The target is a NUDIX domain-containing protein, of which the chain modelled here may be a single domain; many NUDIX proteins hydrolyse nucleoside diphosphate derivatives. Structures and effects on binding alike are computed predictions, with no experiment behind them.

Target sequence: MGDTPVPYPVESLRDPETLLDRDAVAVERVARGLDAESYEARRERYEDIDGVVQLGVTDGDGRVLLQDWNGTGEWAPPGGTVDPGEDWAAAARRSAERLTGVSVGVDGAVLVEDLRFERRDGSASFSAYGVSFVLSLAETAPSFREDPTVAPGSRFSGGDAELAWVSAVPDDTNENHVDHVDLFLRFAGAD

The site combines a helix (E37, S38, A41, R42, R45, Y46, D48), strand residues (among them R32, L34, V52, V53, Q54, L115) and loops that present W69, N70, T72, E74, P77, P78, R155, F156, N174, N176 and H177. It is therefore mixed: acidic and basic side chains lie close to exposed aromatic and aliphatic surface. The binder is a 64-residue helical minibinder.

Starting binder sequence: MSYRELLKNRGEFEKALRIIKDMGAMSKKAYEEFEEDLDPDDPESIEKLANLLESMEENGGYIT

Predicted starting complex, target first:
Amino acid sequence: MGDTPVPYPVESLRDPETLLDRDAVAVERVARGLDAESYEARRERYEDIDGVVQLGVTDGDGRVLLQDWNGTGEWAPPGGTVDPGEDWAAAARRSAERLTGVSVGVDGAVLVEDLRFERRDGSASFSAYGVSFVLSLAETAPSFREDPTVAPGSRFSGGDAELAWVSAVPDDTNENHVDHVDLFLRFAGAD
Amino acid sequence: MSYRELLKNRGEFEKALRIIKDMGAMSKKAYEEFEEDLDPDDPESIEKLANLLESMEENGGYIT
């Protein structure tokens, strides 16, 4: 019936705040209350990165790439971190290519998340952005399309991590990522 | 200090578990299954937890 939606075209993204008022980009606000120990750990982690990206890698034929992160038993989209000062689209491409060993193009952004982490006692908070991109295989690689495997240079190489193509949200999808997978599948249409 | 050295301390092992749980790296059910067989005195359990923490650092470990 309808055409596959088109992600907001982004070859370069230096400031994810620019996505907040784009009609083509979904916006979600996520707030998490954390005890003092968990809050400090989360803040420390974000001191070394500008934010996070999620990767909707598509084969252009209705499928999206999912990962079982190091044998956790649940599927989720691949992700990555944005280095300080790094372009967010470049971070997405780098993360996908490092994981897969296959060249990708960044088709665009589909979701920006305004993440707020709050210390439970109310004494402190900080915010960060997460951006979800749709990416497509830049070249057709029959072996990767048939049997996706973690690239030899990836940290996940040689471990329990697995990759899979899916055309629908699997039953064993991480509950926190069901909506992300569903969103990416909407952009994974043929053509 | 590597995670493998750090996690030999029982307090640090328990802290890491709380962080994993709070970051939403896995569902509640998956976390319960993951935690069920862990033994802070078992080197294999330390290795398993260290591997997960390292994976989260590399791929953002971000769960909404």
């Amino acid at each position: 019936m309808g055409d596959t939606p088109v992600p907001y075209p982004v070859e370069s993204l230096r400031d994810p705040e620019t996505l907040l008022d784009r009609d083509a980009v979904a916006v979600e606000r996520v707030a998490r209350g954390l005890d003092a120990e968990s809050y400090e750990a989360r803040r420390e982690r974000y001191e070394d990165i500008d934010g996070v990206v999620q990767l909707g890698v598509t084969d252009g034929d209705g499928r999206v790439l999912l990962q079982d992160w190091n044998g956790t038993g649940e599927w989720a989209p691949p992700g990555g971190t944005v280095d300080p000062g790094e372009d967010w689209a470049a971070a997405a491409r780098r993360s996908a290519e490092r994981l897969t060993g296959v060249s990708v193009g960044v088709d665009g952004a589909v979701l920006v998340e305004d993440l707020r982490f709050e210390r439970r006692d109310g004494s402190a908070s900080f915010s960060a952005y997460g951006v979800s991109f749709v990416l497509s295989l830049a070249e057709t690689a029959p072996s990767f399309r048939e049997d996706p495997t973690v690239a030899p240079g990836s940290r996940f190489s040689g471990g329990d991590a697995e990759l899979a193509w899916v055309s629908a949200v699997p039953d064993d999808t991480n509950e926190n990522h069901v909506d992300h997978v569903d969103l990416f599948l909407r952009f994974a249409g043929a053509d | 200090m590597s995670y493998r050295e750090l996690l030999k301390n029982r307090g640090e092992f328990e802290k890491a578990l709380r962080i994993i749980k709070d970051m939403g790296a896995m569902s509640k059910k998956a976390y319960e299954e993951f935690e069920e067989d862990l033994d802070p005195d078992d080197p294999e359990s330390i290795e398993k937890l260290a591997n997960l923490l390292e994976s989260m650092e590399e791929n953002g470990g971000y769960i909404t």

In the starting model, binder helix 2 (K15 to M23) runs along the target helix, the loop from G24 to S27 forms hydrogen bonds with N176, N174 and E74, and helix 4 with the C-terminal tail (N59 to T64) covers the remainder. This design is the first incumbent.

The first variant is A30Q + N51D. In the incumbent, A30 in helix 3 rests against target E74, and the backbone of N51 in helix 4 hydrogen bonds to N70. The pair is predicted to be deleterious, and the incumbent stays. The model settles on no reliable arrangement, so the contacts cannot say which mutation is at fault.

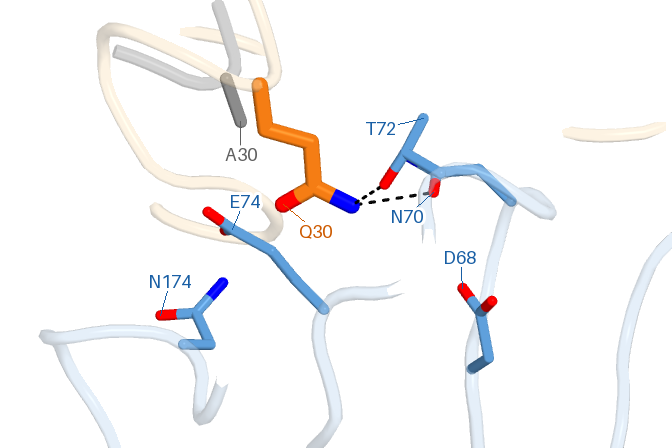
Close-up of A30Q near target residues D68, N70, T72, E74 and N174, with the old side chain in gray, the new one in orange and the target in blue. Only one of the repeated predictions is pictured each time, with dashes for its possible hydrogen bonds; the text follows the consensus of the predictions, so the two can differ.

Next comes M26L + E54L. M26, in the loop after helix 2, contacts target T72; E54, in helix 4, lies against R155. The variant is predicted to be neutral and is not carried forward. Both leucines keep the old contacts, and small gains and losses elsewhere offset one another, which probably explains the flat result.

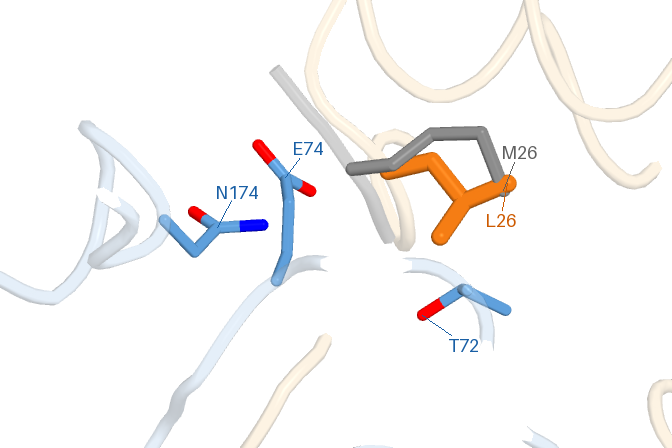
Close-up of M26L with target residues T72, E74 and N174.

The variant M23F + S27A changes the end of helix 2 and the loop behind it. M23 sits against target R42, while S27 hydrogen bonds to E74 through both backbone and side chain and also touches E175. Predicted affinity decreases, and the incumbent is retained. No dependable pose emerges; alanine cannot make the serine's side-chain hydrogen bond, a plausible but unisolated cost.

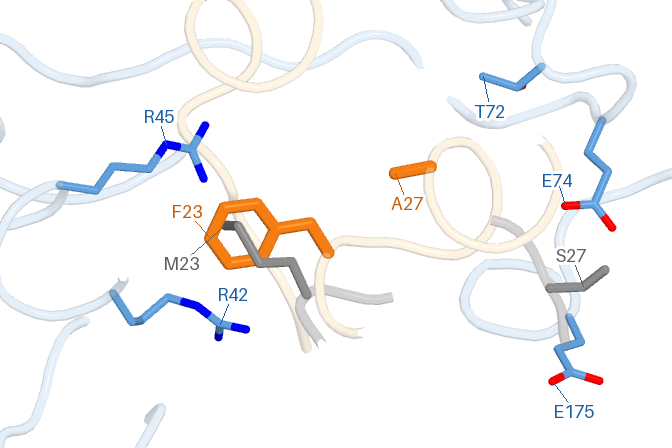
Close-up of M23F and S27A, the variant laid onto the earlier design's pose, with target residues R42, R45, T72, E74 and E175.

M23 is mutated again in M23Q + T64V, still starting from its contact with R42. T64, at the C-terminus, hydrogen bonds to target R32 through its backbone and also to E113 and H180. This variant is predicted to be beneficial and becomes the incumbent. Q23 now hydrogen bonds to the backbone of S38 while still touching R42, and V64 lies against W69. A polar side chain at 23 and an apolar one at 64 seem to suit their surroundings, though the two effects are not separated.

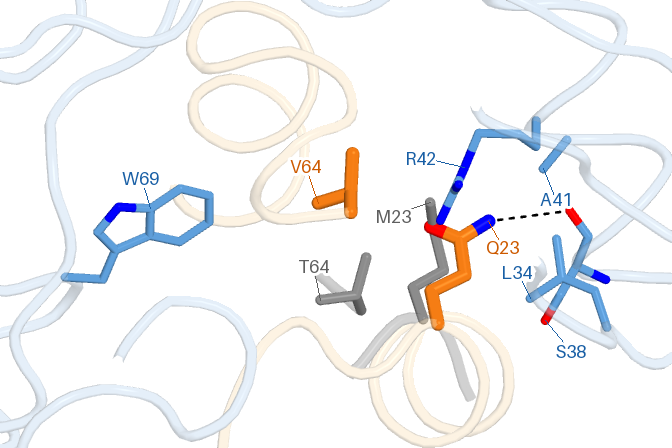
Close-up of M23Q and T64V, the old binder laid onto the new pose, with target residues L34, S38, A41, R42 and W69.

R18K tests a single position in helix 2, where R18 forms a salt bridge with target E37. The mutation is predicted to be deleterious, so R18 stays. K18 pairs with D35 instead, and D22 loses its own contacts with D35. Keeping the positive charge is evidently not enough; the likely cost is the lost pairing with E37.

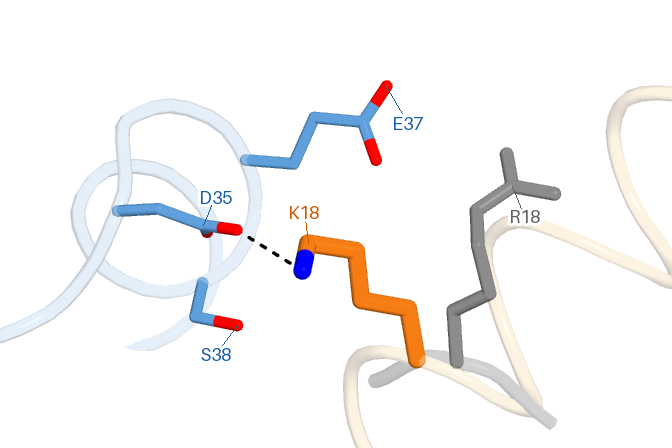
Close-up of R18K with target residues D35, E37 and S38.

In K15V + V64D, the first mutation replaces a helix 2 lysine that only grazes target E37, and the second replaces the valine resting on W69. Predicted affinity falls sharply, and the incumbent is unchanged. No trustworthy pose is found. Placing a charge where an apolar side chain met W69 may contribute, but K15V cannot be excluded.

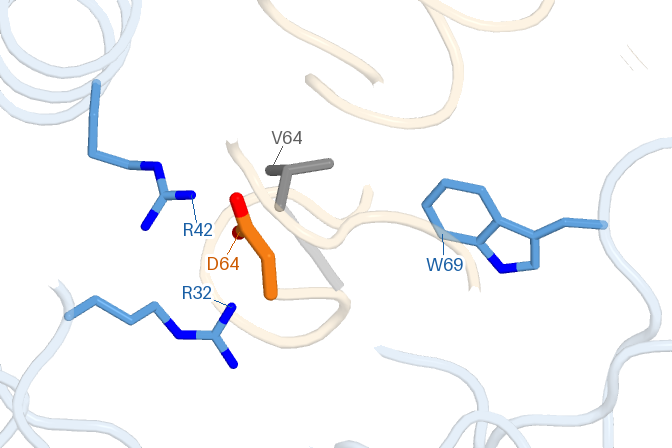
Close-up of V64D, the variant laid onto the earlier design's pose, with target residues R32, R42 and W69.

E57R reverses a charge in helix 4. E57 touches target R45 and hydrogen bonds to it through its backbone. The mutation is predicted to be beneficial and is carried forward. R57 keeps the backbone bond and, despite lying near the like-charged R45, gains a salt bridge with D48, which probably accounts for the improvement.

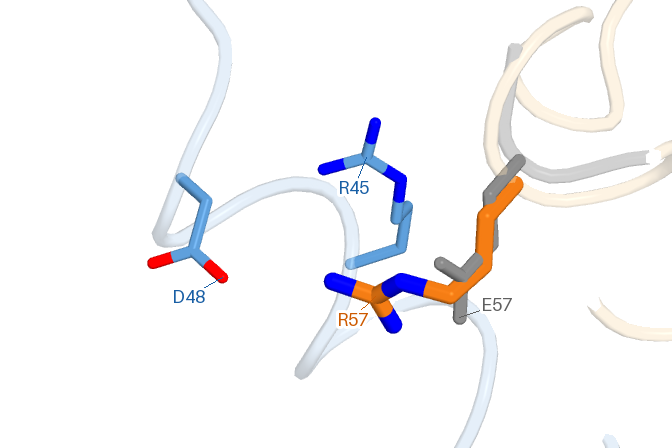
Close-up of E57R with target residues R45 and D48.

The tail is the subject of G61S + I63L. G61 makes only slight contact with target R42; I63 lies against W69 and H177 and hydrogen bonds to H177 through its backbone. Predicted affinity increases, and this variant is the new incumbent. The binder shifts on the target: S61 hydrogen bonds to Q54 and to the backbone of P77, while L63 moves to R42, R45, Y46 and V52. Added polar and apolar contacts plausibly both help, but neither mutation can be credited alone.

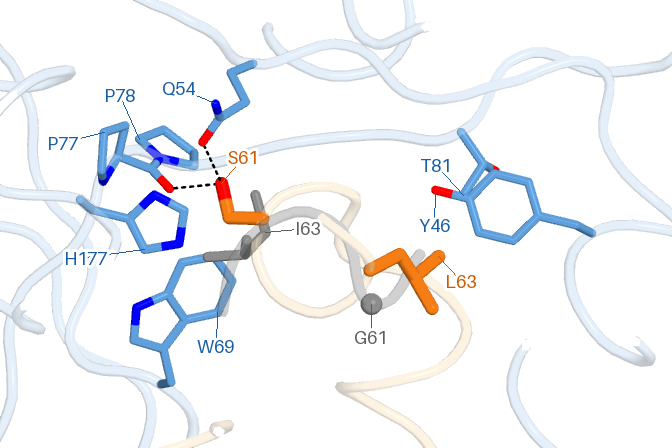
Close-up of G61S and I63L, the old binder laid onto the new pose, with target residues Y46, Q54, W69, P77, P78, T81 and H177.

R18S + V64E returns to two earlier positions. R18 still pairs with target E37, and V64 now contacts L115 while its backbone hydrogen bonds to R32. The variant is predicted to be deleterious and is set aside. S18 is left with a faint contact to S38, and E64 gains a hydrogen bond to Q54 but lies near the like-charged E113. Loss of the salt bridge is a likely factor, with E64 a possible second.

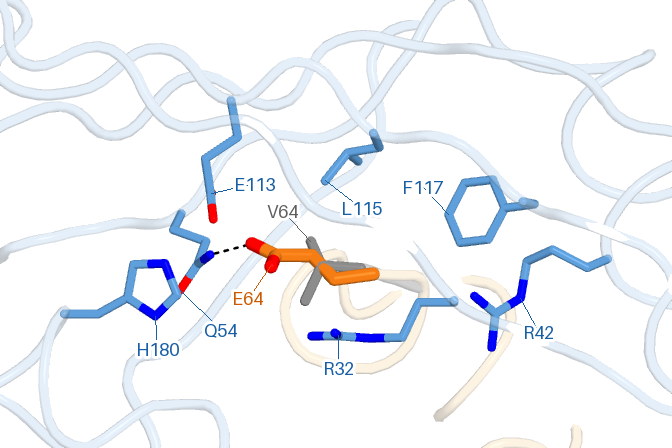
Close-up of V64E with target residues R32, R42, Q54, E113, L115, F117 and H180.

In G60N + Y62V, G60 makes light contact with target V52, V53, G79 and G80, while Y62 lies against W69 and hydrogen bonds to R42 through its backbone. The predicted loss of affinity is large, and the incumbent stands. N60 bonds to the backbone of V53, but V62 no longer reaches W69, and contacts by Q23, M26 and E58 also disappear. Crowding by a side chain where glycine had none is one possible cause; the pair does not isolate it.

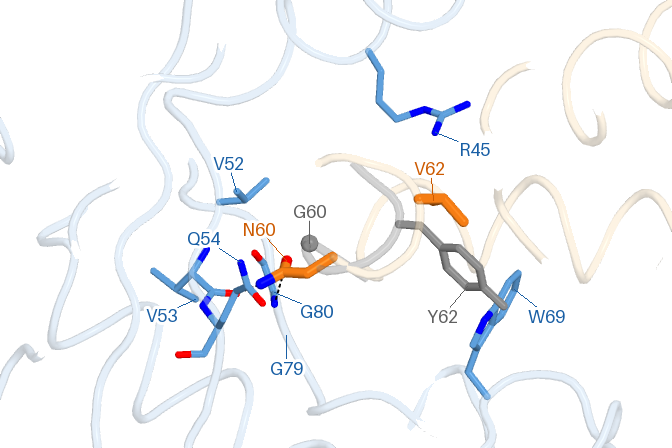
Close-up of G60N and Y62V with target residues R45, V52, V53, Q54, W69, G79 and G80.

R57M examines the arginine introduced earlier, which now forms salt bridges with both E44 and D48 of the target. The mutation is predicted to be strongly deleterious and is rejected. M57 retains the backbone hydrogen bond and the contact with R45, but an uncharged side chain cannot form either salt bridge, the most likely reason for the drop.

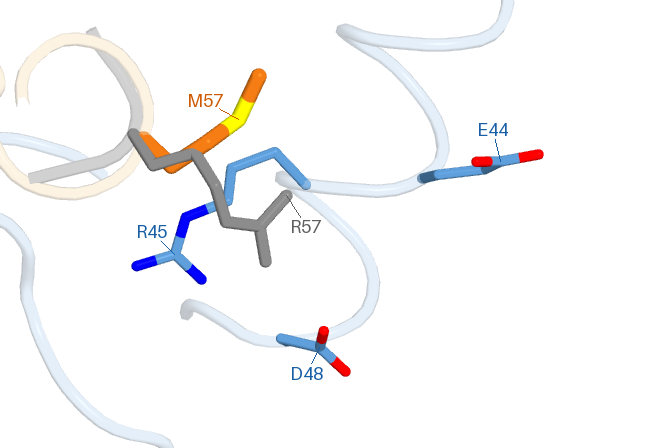
Close-up of R57M with target residues E44, R45 and D48.

Y62A trims the tail tyrosine that lies against target W69. On its own, this mutation is predicted to be beneficial, and it enters the incumbent. A62 still touches W69, M26 moves from T72 to N70, and A30 reaches T72. These modest rearrangements do not clearly explain why the smaller side chain is preferred.

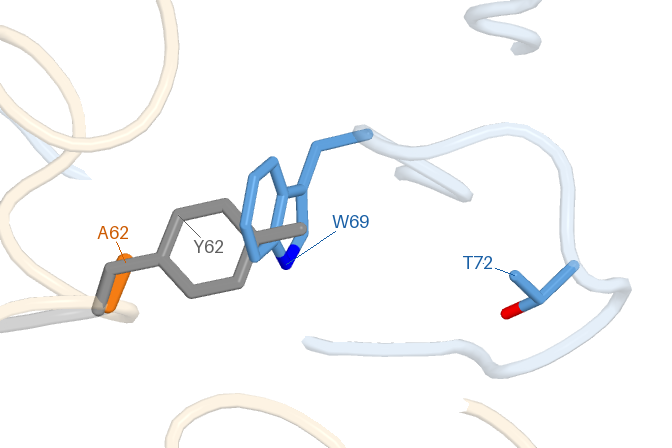
Close-up of Y62A with target residues W69 and T72.

L63F enlarges the side chain that sits among target R45, Y46 and V52. It is predicted to be highly deleterious, and L63 is kept. F63 retains both backbone hydrogen bonds, to R42 and Y46, but loses V52, and Q23 loses its contacts with R42. The bulkier aromatic ring probably fits this spot less well than leucine.

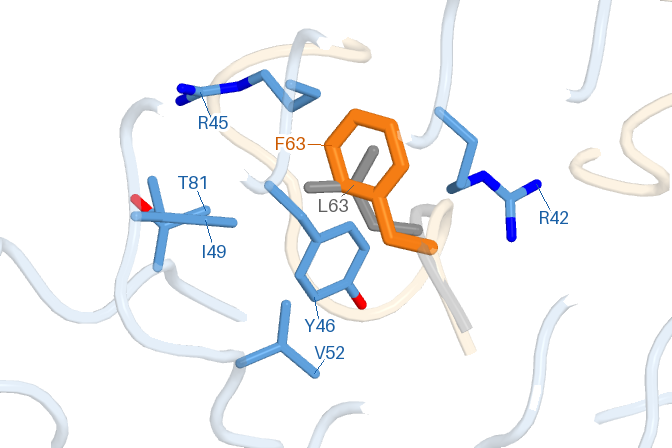
Close-up of L63F with target residues R42, R45, Y46, I49, V52 and T81.

The variant I19M + V64D pairs a helix 2 mutation with another at the C-terminus. I19 lies against target E37, S38 and A41; V64 contacts L115. Predicted affinity decreases markedly, leaving the incumbent in place. With no reliable pose, there are no contacts to interpret. An acidic group beside apolar L115 is a reasonable suspect, though I19M may matter too.

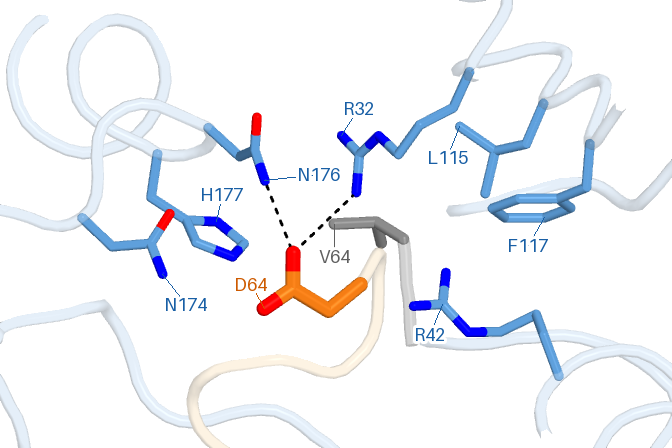
Close-up of V64D with target residues R32, R42, L115, F117, N174, N176 and H177.

A30Y + F34M alters helix 3, where A30 touches target T72 and E74 and F34 makes marginal contact with T72. The result is predicted to be neutral, and the mutations are not adopted. Y30 adds contacts with G73 and D172, including a hydrogen bond to D172, but M34 has no steady partner, and Q23 and E33 each lose a contact. The gains appear to be offset.

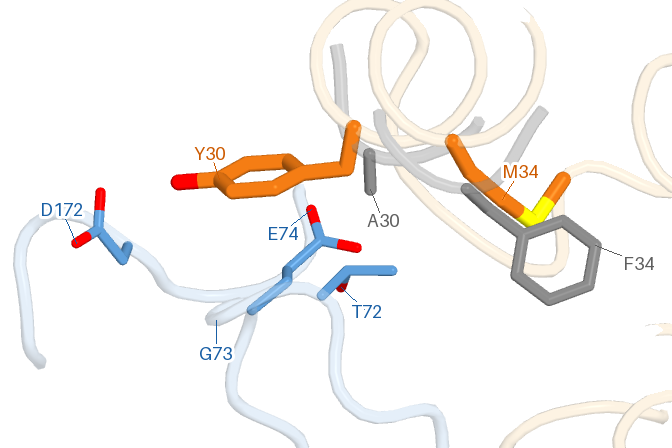
Close-up of A30Y and F34M with target residues T72, G73, E74 and D172.

In R18Y + S55F, R18 again starts from its salt bridge with target E37, and S55 in helix 4 lies against W69 and F156. The variant is predicted to be deleterious, so the incumbent remains. F55 extends its contacts to Q67 and N70, whereas Y18 hydrogen bonds to D35 and gives up E37. The lost salt bridge may outweigh the added aromatic contact.

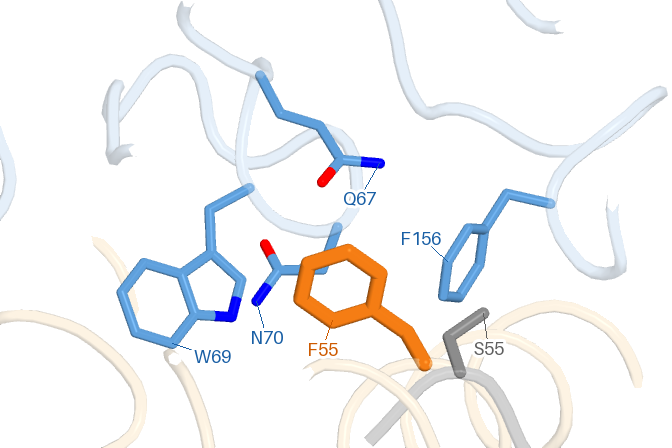
Close-up of S55F with target residues Q67, W69, N70 and F156.

D22F + A30T begins with a well-connected aspartate: D22 hydrogen bonds to target S38 and to the backbone of D35, and forms a salt bridge with R120. A30 touches T72 and E74. Predicted affinity drops heavily, and neither mutation is kept. T30 gains a hydrogen bond to E74, but F22 retains only its contact with D35. An apolar ring cannot replace the aspartate's polar and charged interactions, which is the likelier source of the loss.

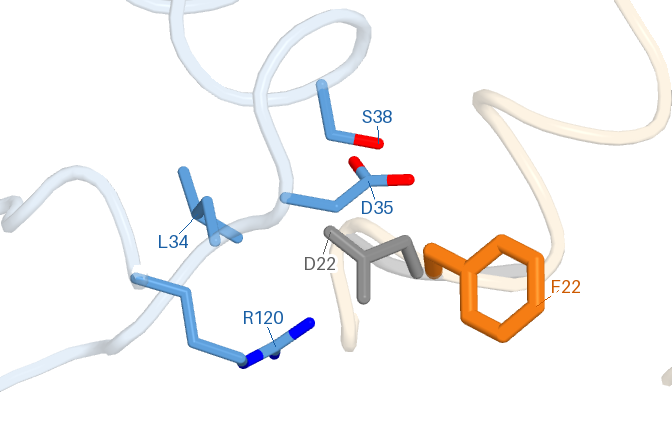
Close-up of D22F with target residues L34, D35, S38 and R120.

The last incumbent, and so the best design overall, carries M23Q, E57R, G61S, Y62A, I63L and T64V; its predicted affinity is far higher than that of the start.

Final binder sequence: MSYRELLKNRGEFEKALRIIKDQGAMSKKAYEEFEEDLDPDDPESIEKLANLLESMRENGSALV

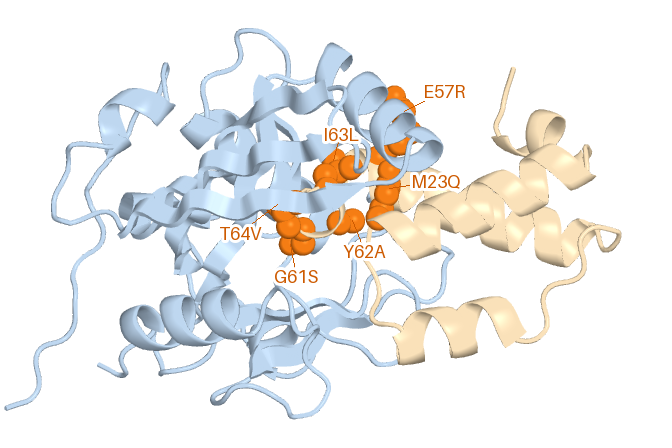
The whole final complex, with the target in pale blue, the binder in pale orange and the side chains that differ from the start as orange spheres.

Taken together, the predictions favor a binder that answers this target's charges precisely and keeps its tail compact. Position 18 wants arginine, to pair with target E37: lysine alone is worse, and serine and tyrosine also fail, though each in company. Position 57 wants a positive charge facing E44 and D48, since arginine surpasses both glutamate and methionine in single tests. Aspartate at 22, facing S38, D35 and R120, looks worth keeping, though its only replacement came with A30T. Glutamine at 23 can serve S38 and R42, but its benefit arrived alongside T64V.

In the tail, position 63 favors leucine against R45, Y46 and V52, and phenylalanine is clearly worse. Position 62 favors alanine over tyrosine beside W69, for reasons the contacts leave open. Because that smaller side chain is accepted, the failure of G60N + Y62V casts some suspicion on filling the glycine at 60. Serine at 61 offers useful hydrogen bonds, but was tested only with I63L. Position 64 appears to want a small apolar side chain near L115; acidic replacements are best avoided, as all three variants carrying one do worse, although each also carries another mutation. Position 30 remains unresolved: no replacement there improves the design, yet tyrosine, paired with F34M, is tolerated. The broader lesson is that extra contacts alone do not ensure a better prediction; existing salt bridges and a good fit should be protected first.